# Side-chain changes in a minibinder against UreE

The site studied on urease accessory protein UreE, from Gammaproteobacteria, poses a mixed chemical problem. Its strands and loops place aromatic and aliphatic side chains beside acidic ones, so a binder must cover nonpolar surface while accommodating nearby charges. A 78-residue helical minibinder was changed in successive trials, each compared with the best design so far, called the reference. All structures and binding outcomes were computed, and none was measured.

Target sequence: MKEFIHKIPVSNAIDATITLTLEQRVKSRLKAQLDNGEDVGIFMQRGGVLEHGDLIETEDNFVVKVVAATELLSSIYTTDPLLLARTCYHLGNRHVELQITQNSIHYRHDHVLDEMVQSFGLDVISEQLPFCPEKGAYTSHSGHHEH

Starting binder: QNFRFSGAAERIAQAFYRIIHRARQTGRASPEAIEALLEAFIRQMDQNGGSEEDARIFAEYLRSEGFDEDADILERLI

Backbone model:
């Protein structure tokens, strides 16, 4: 079984792809399947996150590109920076993982959150997108081993 | 208005029309921001069984409402 231990910055060739949800990409140890069906092991440093487009390599130079799987998201689109900021604030108060761009907010589909956002006068749109939320407390050392 | 959408395409077009209209009412949306919104519109149409024809109908609707520049952007993205 192929084992991947580290990322590489560049490669002239990509031998395969692996499609992973966010829940999979945040694991330090993962048994998964390449998009071609081959079972593999991924062994990353604790706290490491595989991002969309990352390259990982075996010892014998087999290169795999990580593809963020699409997930059902609720999306908000606005060019009003204050409305975007206020919406992020209210969702953040509920500890919602958010993907934030200059003109959009995305979270895992949840009808209760959708209703709250709609009460702000925003349209909420369900869509399948790769989920790449803002890094936050889960990427910090708040869960440090010393406690 | 003689523009017609399929069922899901209609809901998407209505939502994105409100988003574009609101962005233009502020007068400050950059061409890049409008393009990002219209890229999202196309993605939404693709995911909900909308056709390229539905996207062209939306561009015609934008133009009929006076959003000629936005219609031009959408037509380039199709």
């Amino acid at each position: 079984m192929k084992e991947f231990i580290h990322k590489i910055p560049v490669s002239n060739a990509i031998d395969a792809t692996i499609t992973l949800t966010l829940e999979q990409r945040v694991k330090s140890r993962l048994k998964a399947q390449l998009d071609n069906g081959e079972d593999v092991g991924i062994f990353m440093q604790r706290g490491g996150v595989l991002e969309h487009g990352d390259l990982i390599e075996t010892e014998d130079n087999f290169v795999v590109k990580v593809v963020a799987a699409t997930e059902l998201l609720s999306s908000i689109y606005t060019t009003d920076p204050l409305l975007l900021a206020r919406t992020c604030y209210h969702l953040g108060n509920r500890h919602v993982e958010l993907q934030i761009t200059q003109n959009s907010i995305h979270y895992r589909h949840d009808h209760v959150l959708d209703e709250m956002v709609q009460s702000f006068g925003l349209d909420v749109i369900s869509e399948q997108l790769p989920f790449c939320p803002e890094k936050g407390a889960y990427t910090s050392h708040s869960g440090h081993h010393e406690h | 208005q003689n523009f017609r959408f399929s069922g899901a395409a209609e809901r998407i077009a209505q939502a994105f029309y409100r988003i574009i209209h609101r962005a233009r009412q502020t007068g400050r949306a950059s061409p890049e921001a409008i393009e990002a919104l219209l890229e999202a519109f196309i993605r939404q149409m693709d995911q909900n069984g909308g056709s390229e024809e539905d996207a062209r109908i939306f561009a015609e609707y934008l133009r009929s409402e006076g959003f000629d520049e936005d219609a031009d952007i959408l037509e380039r993205l199709i």

The binder's first helix lay against the target's Tyr77, Thr79, Asp123 and Ile125, while its second reached from Tyr77 and Thr79 to the strand spanning Ile125 to Leu129. Below, residues numbered 77 or higher belong to the target, and all others to the binder.

## Trial 1: Arg43Trp

Arg43, on the second helix, hydrogen-bonded to Tyr77, formed a salt bridge with Glu127 and rested against Leu129. Its replacement scored far below the starting design. The variant could not be placed reliably, perhaps because a rigid, neutral indole cannot pair with the glutamate's charge.

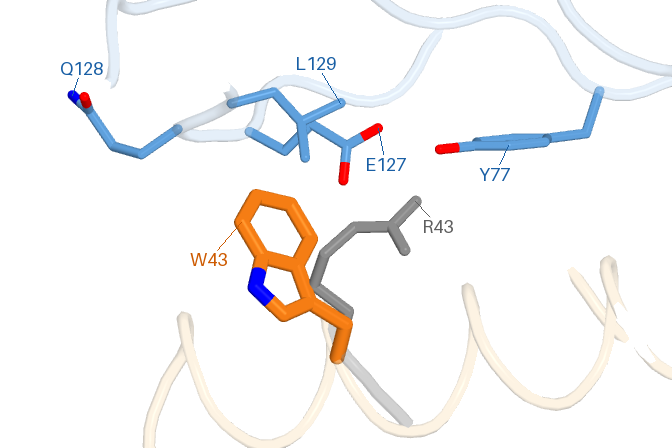
Arg43Trp is laid onto the earlier pose near Tyr77, Glu127 and Leu129, with the old side chain gray, the new one orange and target residues blue. Dashes in these pictures mark polar contacts in a single prediction; the text counts only contacts that most of the models share.

## Trial 2: Arg43Lys + Gln47Asn

This trial paired another change at Arg43 with shortening of Gln47, which lay against Gln128 and hydrogen-bonded to its backbone. The modelled interaction got much weaker. Lys43 held no lasting contact, Asn47 only grazed Gln128 to Pro130, and contacts shifted elsewhere, including a new salt bridge from Arg22 to Asp123. Positive charge alone may not replace arginine's branched tip, although the shorter amide could share the blame.

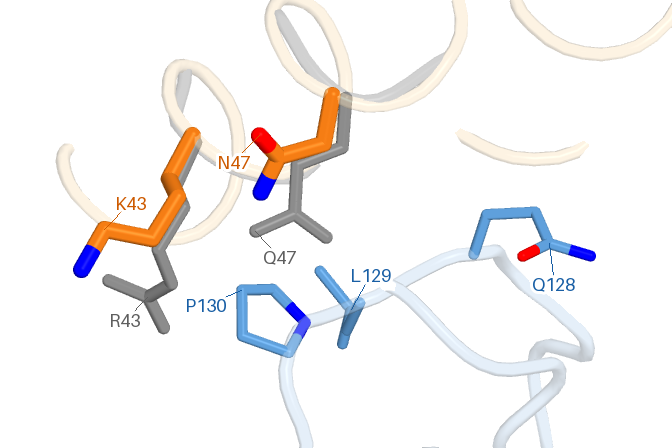
Arg43Lys + Gln47Asn is shown near Gln128, Leu129 and Pro130, with the old binder laid onto the new pose.

## Trial 3: Ala23Glu + Gln44Tyr

Ala23, on the first helix, sat against Thr79. Gln44, on the second, contacted Ile125 and hydrogen-bonded to Glu127. The variant was expected to be a far weaker binder, and its position was uncertain. Either larger side chain could have crowded the interface.

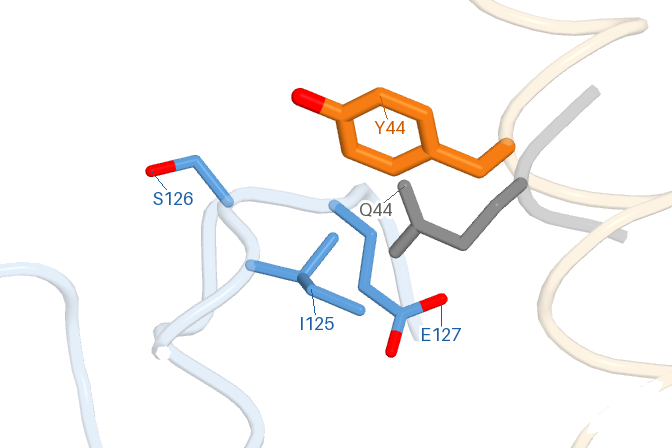
Gln44Tyr is shown with the target's Ile125, Ser126 and Glu127.

## Trial 4: Leu37Ser + Gln44Leu

Leu37, on the second helix, covered Tyr77 and Thr79, and Gln44 lay across Ile125 and Glu127. Together the changes were predicted to destabilize the complex. Ser37 hydrogen-bonded to Asn103, Leu44 touched Tyr77, Ile125 and Glu127, and Ala33 reached Thr79. These gains apparently did not repay the loss of leucine's nonpolar cover, glutamine's hydrogen bond, or both.

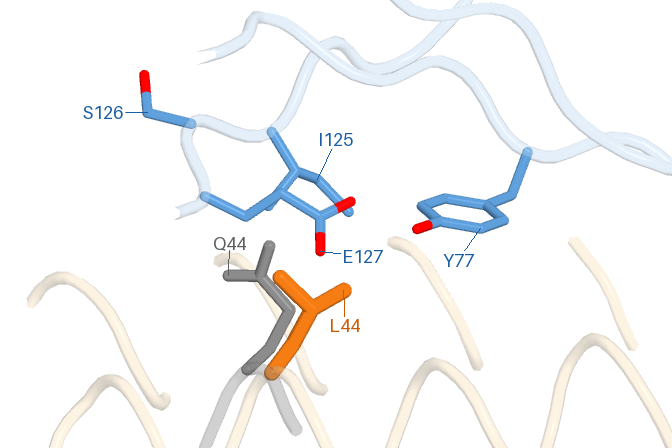
Gln44Leu is shown with the target's Tyr77, Ile125 and Glu127.

## Trial 5: Arg18Gln + Gln47Asn

Arg18, on the first helix, formed a salt bridge with Asp123, while Gln47 bonded to the Gln128 backbone. The pair was predicted to be very harmful. No dependable binding arrangement emerged, plausibly because one change removed a charge partner and the other shortened the reach to the strand.

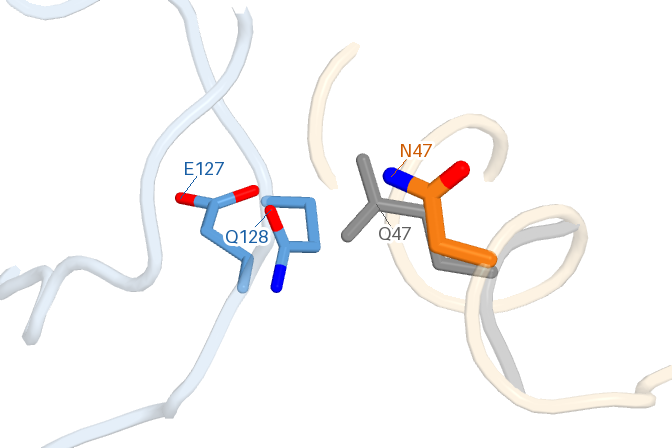
Gln47Asn is laid onto the earlier pose beside Glu127 and Gln128.

## Trial 6: Arg43Asn + Gln44Glu

Both original residues engaged Glu127, Arg43 by a salt bridge and Gln44 by a hydrogen bond. This variant scored far below the reference and had no well-defined position. Removing a positive charge and adding a negative one beside the target's glutamate probably turned attraction into repulsion.

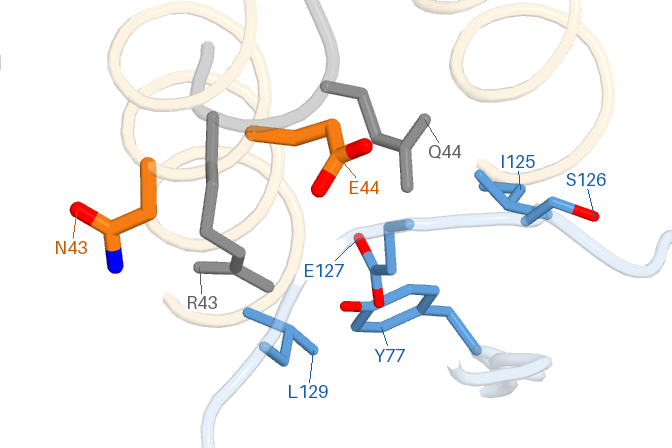
Arg43Asn + Gln44Glu is shown with Tyr77, Ile125, Glu127 and Leu129.

## Trial 7: Arg22Ile

Arg22, on the first helix, only brushed Gly121 and Asp123. With isoleucine there, the modelled interaction got much weaker. Ile22 made no persistent contact, although the Arg28 backbone gained a hydrogen bond to Thr79. The contacts do not explain so large an effect, but a positive charge near Asp123 may matter even at a distance.

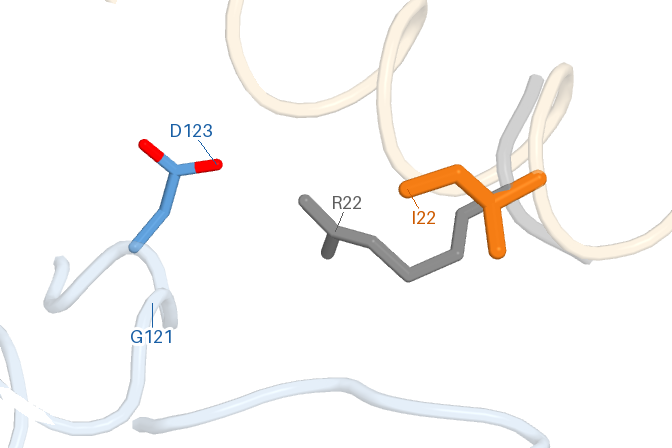
Arg22Ile is shown near the target's Gly121 and Asp123.

## Trial 8: Ile19Val + Ala23Lys

Ile19 rested on Tyr77, and Ala23, one helical turn along, on Thr79. Changing both was predicted to destabilize the complex severely, and the binder's placement became unreliable. Valine may have covered too little of the ring, or lysine may have been too long for alanine's space.

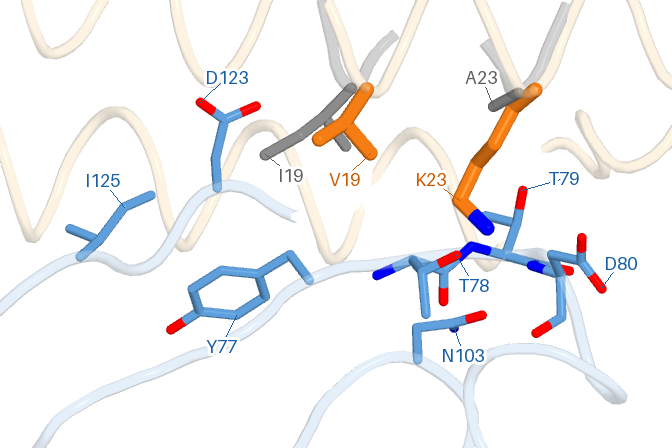
Ile19Val + Ala23Lys is laid onto the earlier pose near Tyr77, Thr79, Asp123 and Ile125.

## Trial 9: Arg43Leu + Gln44Glu

These changes replaced the two polar partners of Glu127, of which Arg43 also touched Tyr77 and Leu129. A much weaker binder was expected. No trustworthy structure was obtained for the complex. Leucine could in principle meet Leu129, but it offers nothing to Glu127, which Glu44 would likely repel.

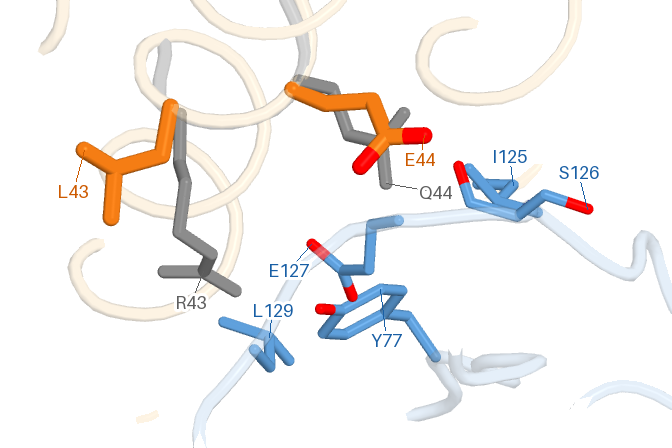
Arg43Leu + Gln44Glu is laid onto the earlier pose near Tyr77, Glu127 and Leu129.

## Trial 10: Arg43Ser

Here a small hydroxyl side chain replaced the arginine that linked Tyr77, Glu127 and Leu129. The change was predicted to be very harmful. Ser43 kept no regular contact, and although Ala33 reached Thr79, Gln44 lost its packing on Ile125 and Gln47 its packing on Gln128. Arg43 therefore seemed to help seat its neighbours as well.

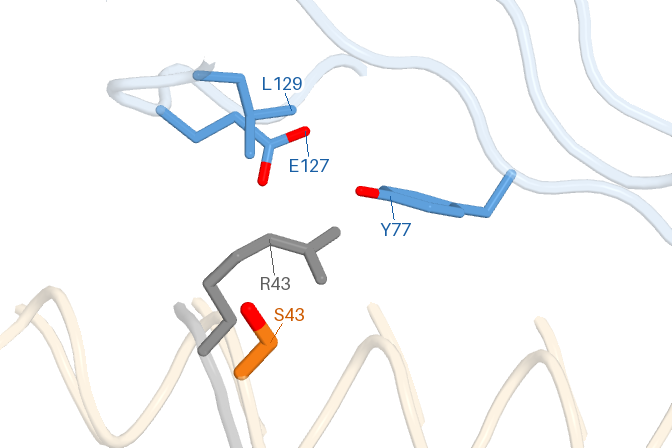
Arg43Ser is shown with the target's Tyr77, Glu127 and Leu129.

## Trial 11: Arg28His

Arg28, in the loop between the first two helices, had no consistent contact with the target. The histidine variant scored above the starting design and became the reference. His28 lay against Thr79, Asp80 and Pro81 and made a backbone hydrogen bond to Thr79. Ala33 also met Thr79, while Leu37 lost contact with Tyr77. The compact ring probably settled on this target loop more readily than a long, flexible arginine.

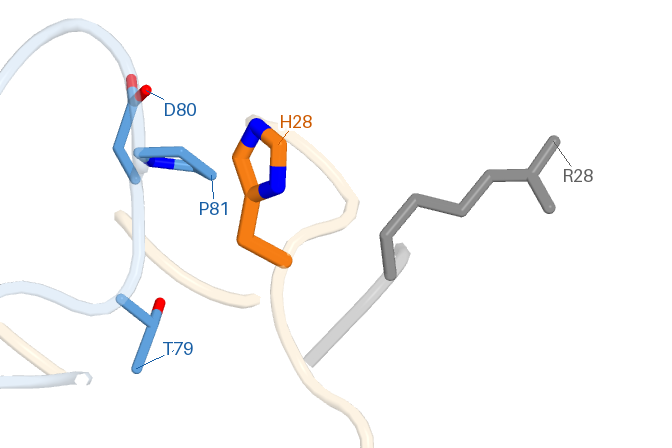
Arg28His is shown with the target's Thr79, Asp80 and Pro81.

## Trial 12: Arg24His

Arg24, on the first helix, likewise lacked a consistent target contact. The change was predicted to be harmless but gave no advantage, and it was not kept. His24 also stayed clear of the target, suggesting that the earlier histidine helped because of where it sat.

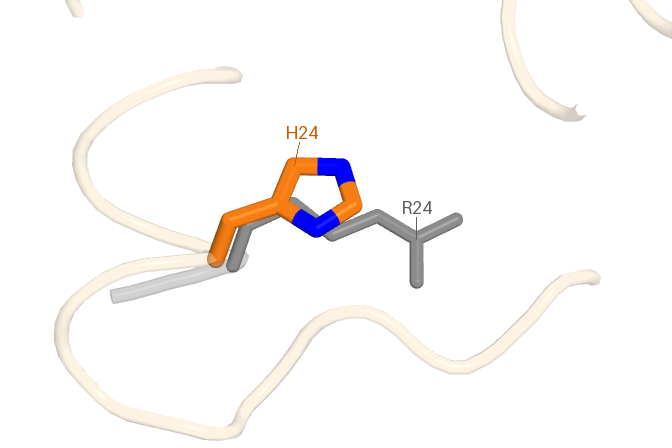
Arg24His is shown with no target residue close enough to be drawn.

## Trial 13: Phe16Trp + Ala36Val

Phe16, on the first helix, lay against Tyr77 and Ile125, while Ala36, on the second, skimmed Asn103. The modelled interaction got stronger, and both changes joined His28 in the reference. Trp16 kept the same partners, and Val36 remained marginal. Ile19 gained contact with Asp123 and Ile125, Leu37 regained Tyr77, and Gln44 let go of Glu127. The larger ring may have filled the nonpolar patch better, but neither change was tested alone.

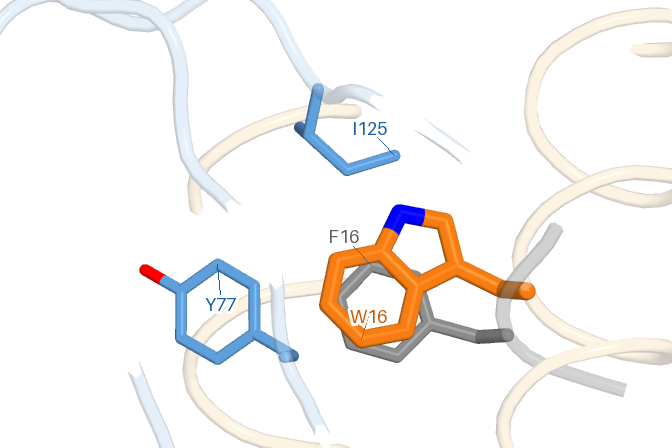
Phe16Trp is shown with the target's Tyr77 and Ile125.

## Trial 14: Ala8Gln + Val36Glu

Ala8, on the first helix, made no sustained target contact, and Val36 lay just within reach of Asn103. The variant scored about level with the reference, which was retained. Gln8 stayed off the target, Glu36 hydrogen-bonded to Asn103, and Ala33 lost Thr79. A hydrogen bond at the rim may gain little because water competes for the same groups.

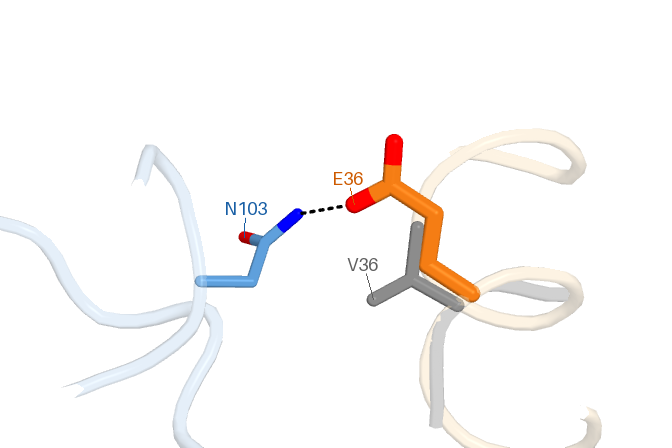
Val36Glu is shown with the target's Asn103.

## Trial 15: Arg22Thr + Ala23Leu

In this reference, Arg22 hydrogen-bonded to the Gly121 backbone, and Ala23 still sat against Thr79. The changes were predicted to destabilize the complex greatly, and the binder's position could not be established. Threonine lacks arginine's reach and charge, and leucine may have overfilled the space at Thr79.

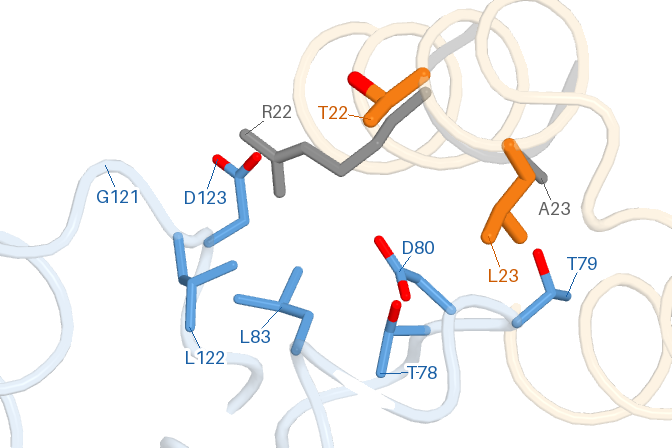
Arg22Thr + Ala23Leu is laid onto the earlier pose near Thr79, Gly121 and Asp123.

## Trial 16: Ile19Gln

Ile19 now contacted Tyr77, Asp123 and Ile125. The glutamine variant was expected to be a far weaker binder. Gln19 only grazed Tyr77, Thr78 and Asp123, and a new hydrogen bond from Gln44 to the Ser126 backbone did not compensate. A flexible, polar amide was probably a poor substitute for branched hydrocarbon on this patch.

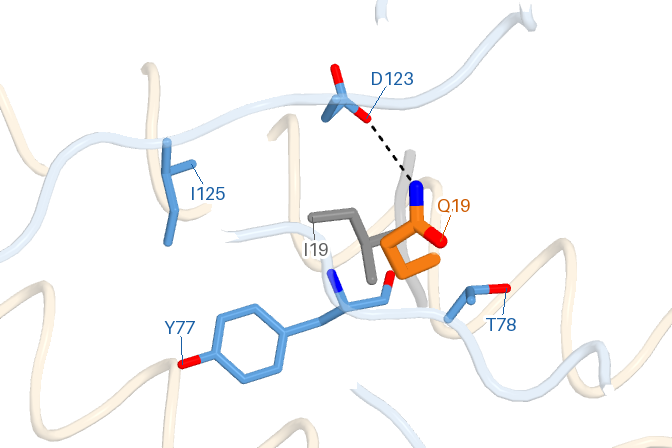
Ile19Gln is shown with the target's Tyr77, Thr78, Asp123 and Ile125.

## Trial 17: Arg43Trp

The change from the first trial was applied to the current reference, where Arg43 still engaged Tyr77, Glu127 and Leu129. It scored far below that reference. This time Trp43 rested on Leu129 and hydrogen-bonded to the Gln128 backbone, while Gln44 bonded to the Ser126 backbone. The missing links to Tyr77 and Glu127 apparently outweighed these contacts.

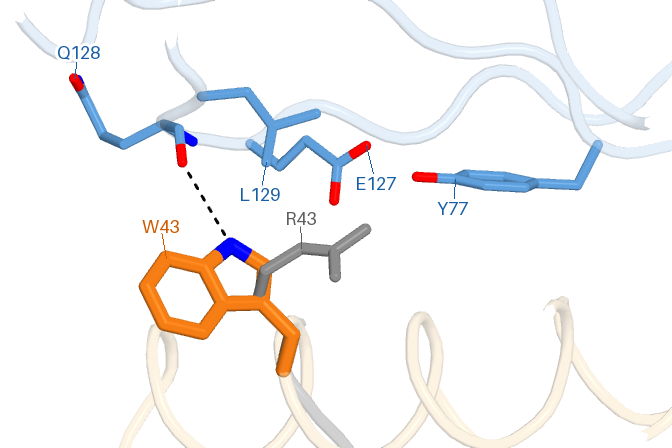
Arg43Trp is shown with the target's Tyr77, Glu127, Gln128 and Leu129.

## Trial 18: Arg18Gln

Arg18 lay against Asp123 and formed a salt bridge with it. Changed alone, it left the modelled interaction much weaker, with no reliable placement of the binder. Glutamine can donate hydrogen bonds but is shorter and neutral, so the charge pair was probably what mattered. This change could by itself account for the fifth trial's outcome.

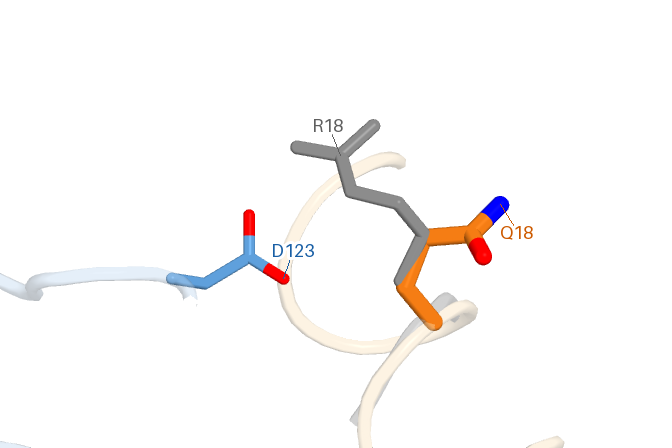
Arg18Gln is laid onto the earlier pose beside Asp123.

## Trial 19: Trp16Leu + Leu37Tyr

Trp16 and Leu37 approached Tyr77 from different helices, also touching Ile125 and Thr79, respectively. The pair was predicted to be very harmful, and the complex took no clear arrangement. Leucine may have left a gap at position 16, or tyrosine may have crowded position 37.

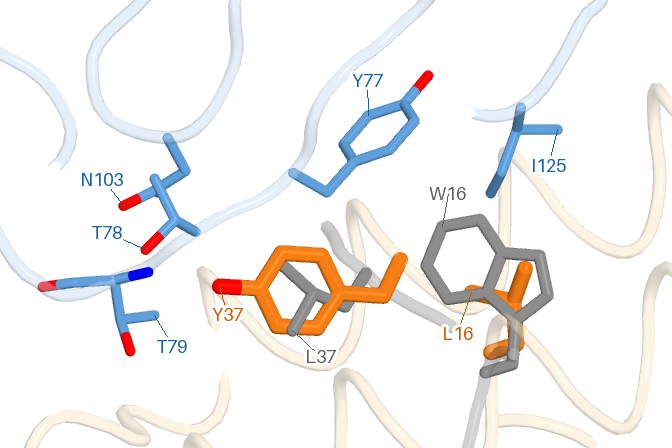
Trp16Leu + Leu37Tyr is laid onto the earlier pose near Tyr77, Thr79 and Ile125.

## The final design

The best design came from trial 13 and carried Phe16Trp + Arg28His + Ala36Val. It was expected to be a far stronger binder than the start, and its interface was predicted with confidence.

Final binder: QNFRFSGAAERIAQAWYRIIHRARQTGHASPEAIEVLLEAFIRQMDQNGGSEEDARIFAEYLRSEGFDEDADILERLI

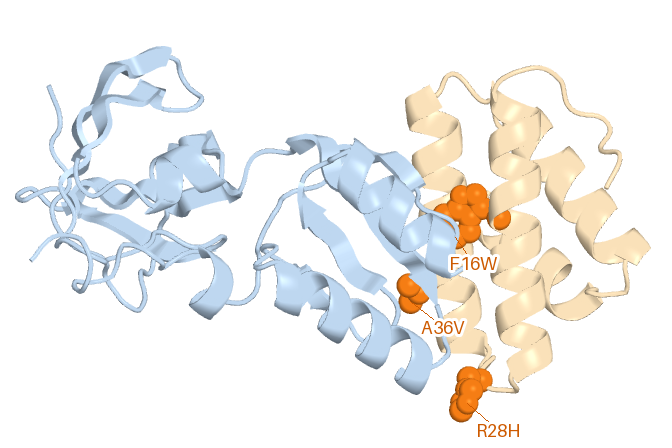
The whole final complex is shown with the target pale blue, the binder pale orange and side chains that differ from the start as orange spheres.

## What the predictions favor at this site

The predictions favored nonpolar cover for the target's Tyr77 and Ile125, flanked by arginines facing its acidic residues. In the binder, that cover came from an aromatic residue at 16, with tryptophan in the best design, together with Ile19, Leu37 and Ala40. Arg18 paired with Asp123, Arg22 reached the Gly121 backbone, and Arg43 joined Tyr77, Glu127 and Leu129. Histidine at 28 extended the interface over Thr79 to Pro81.

The evidence was less direct for a small residue at 23 and glutamines at 44 and 47, since these positions, like 37, were changed only in pairs. Positions 8, 24 and 36 appeared tolerant of the residues tried. The predictions argued most clearly against replacing the arginines at 18, 22 or 43 and against a polar amide at 19. More tentatively, they disfavored bulk at 23 and an acidic side chain facing Glu127.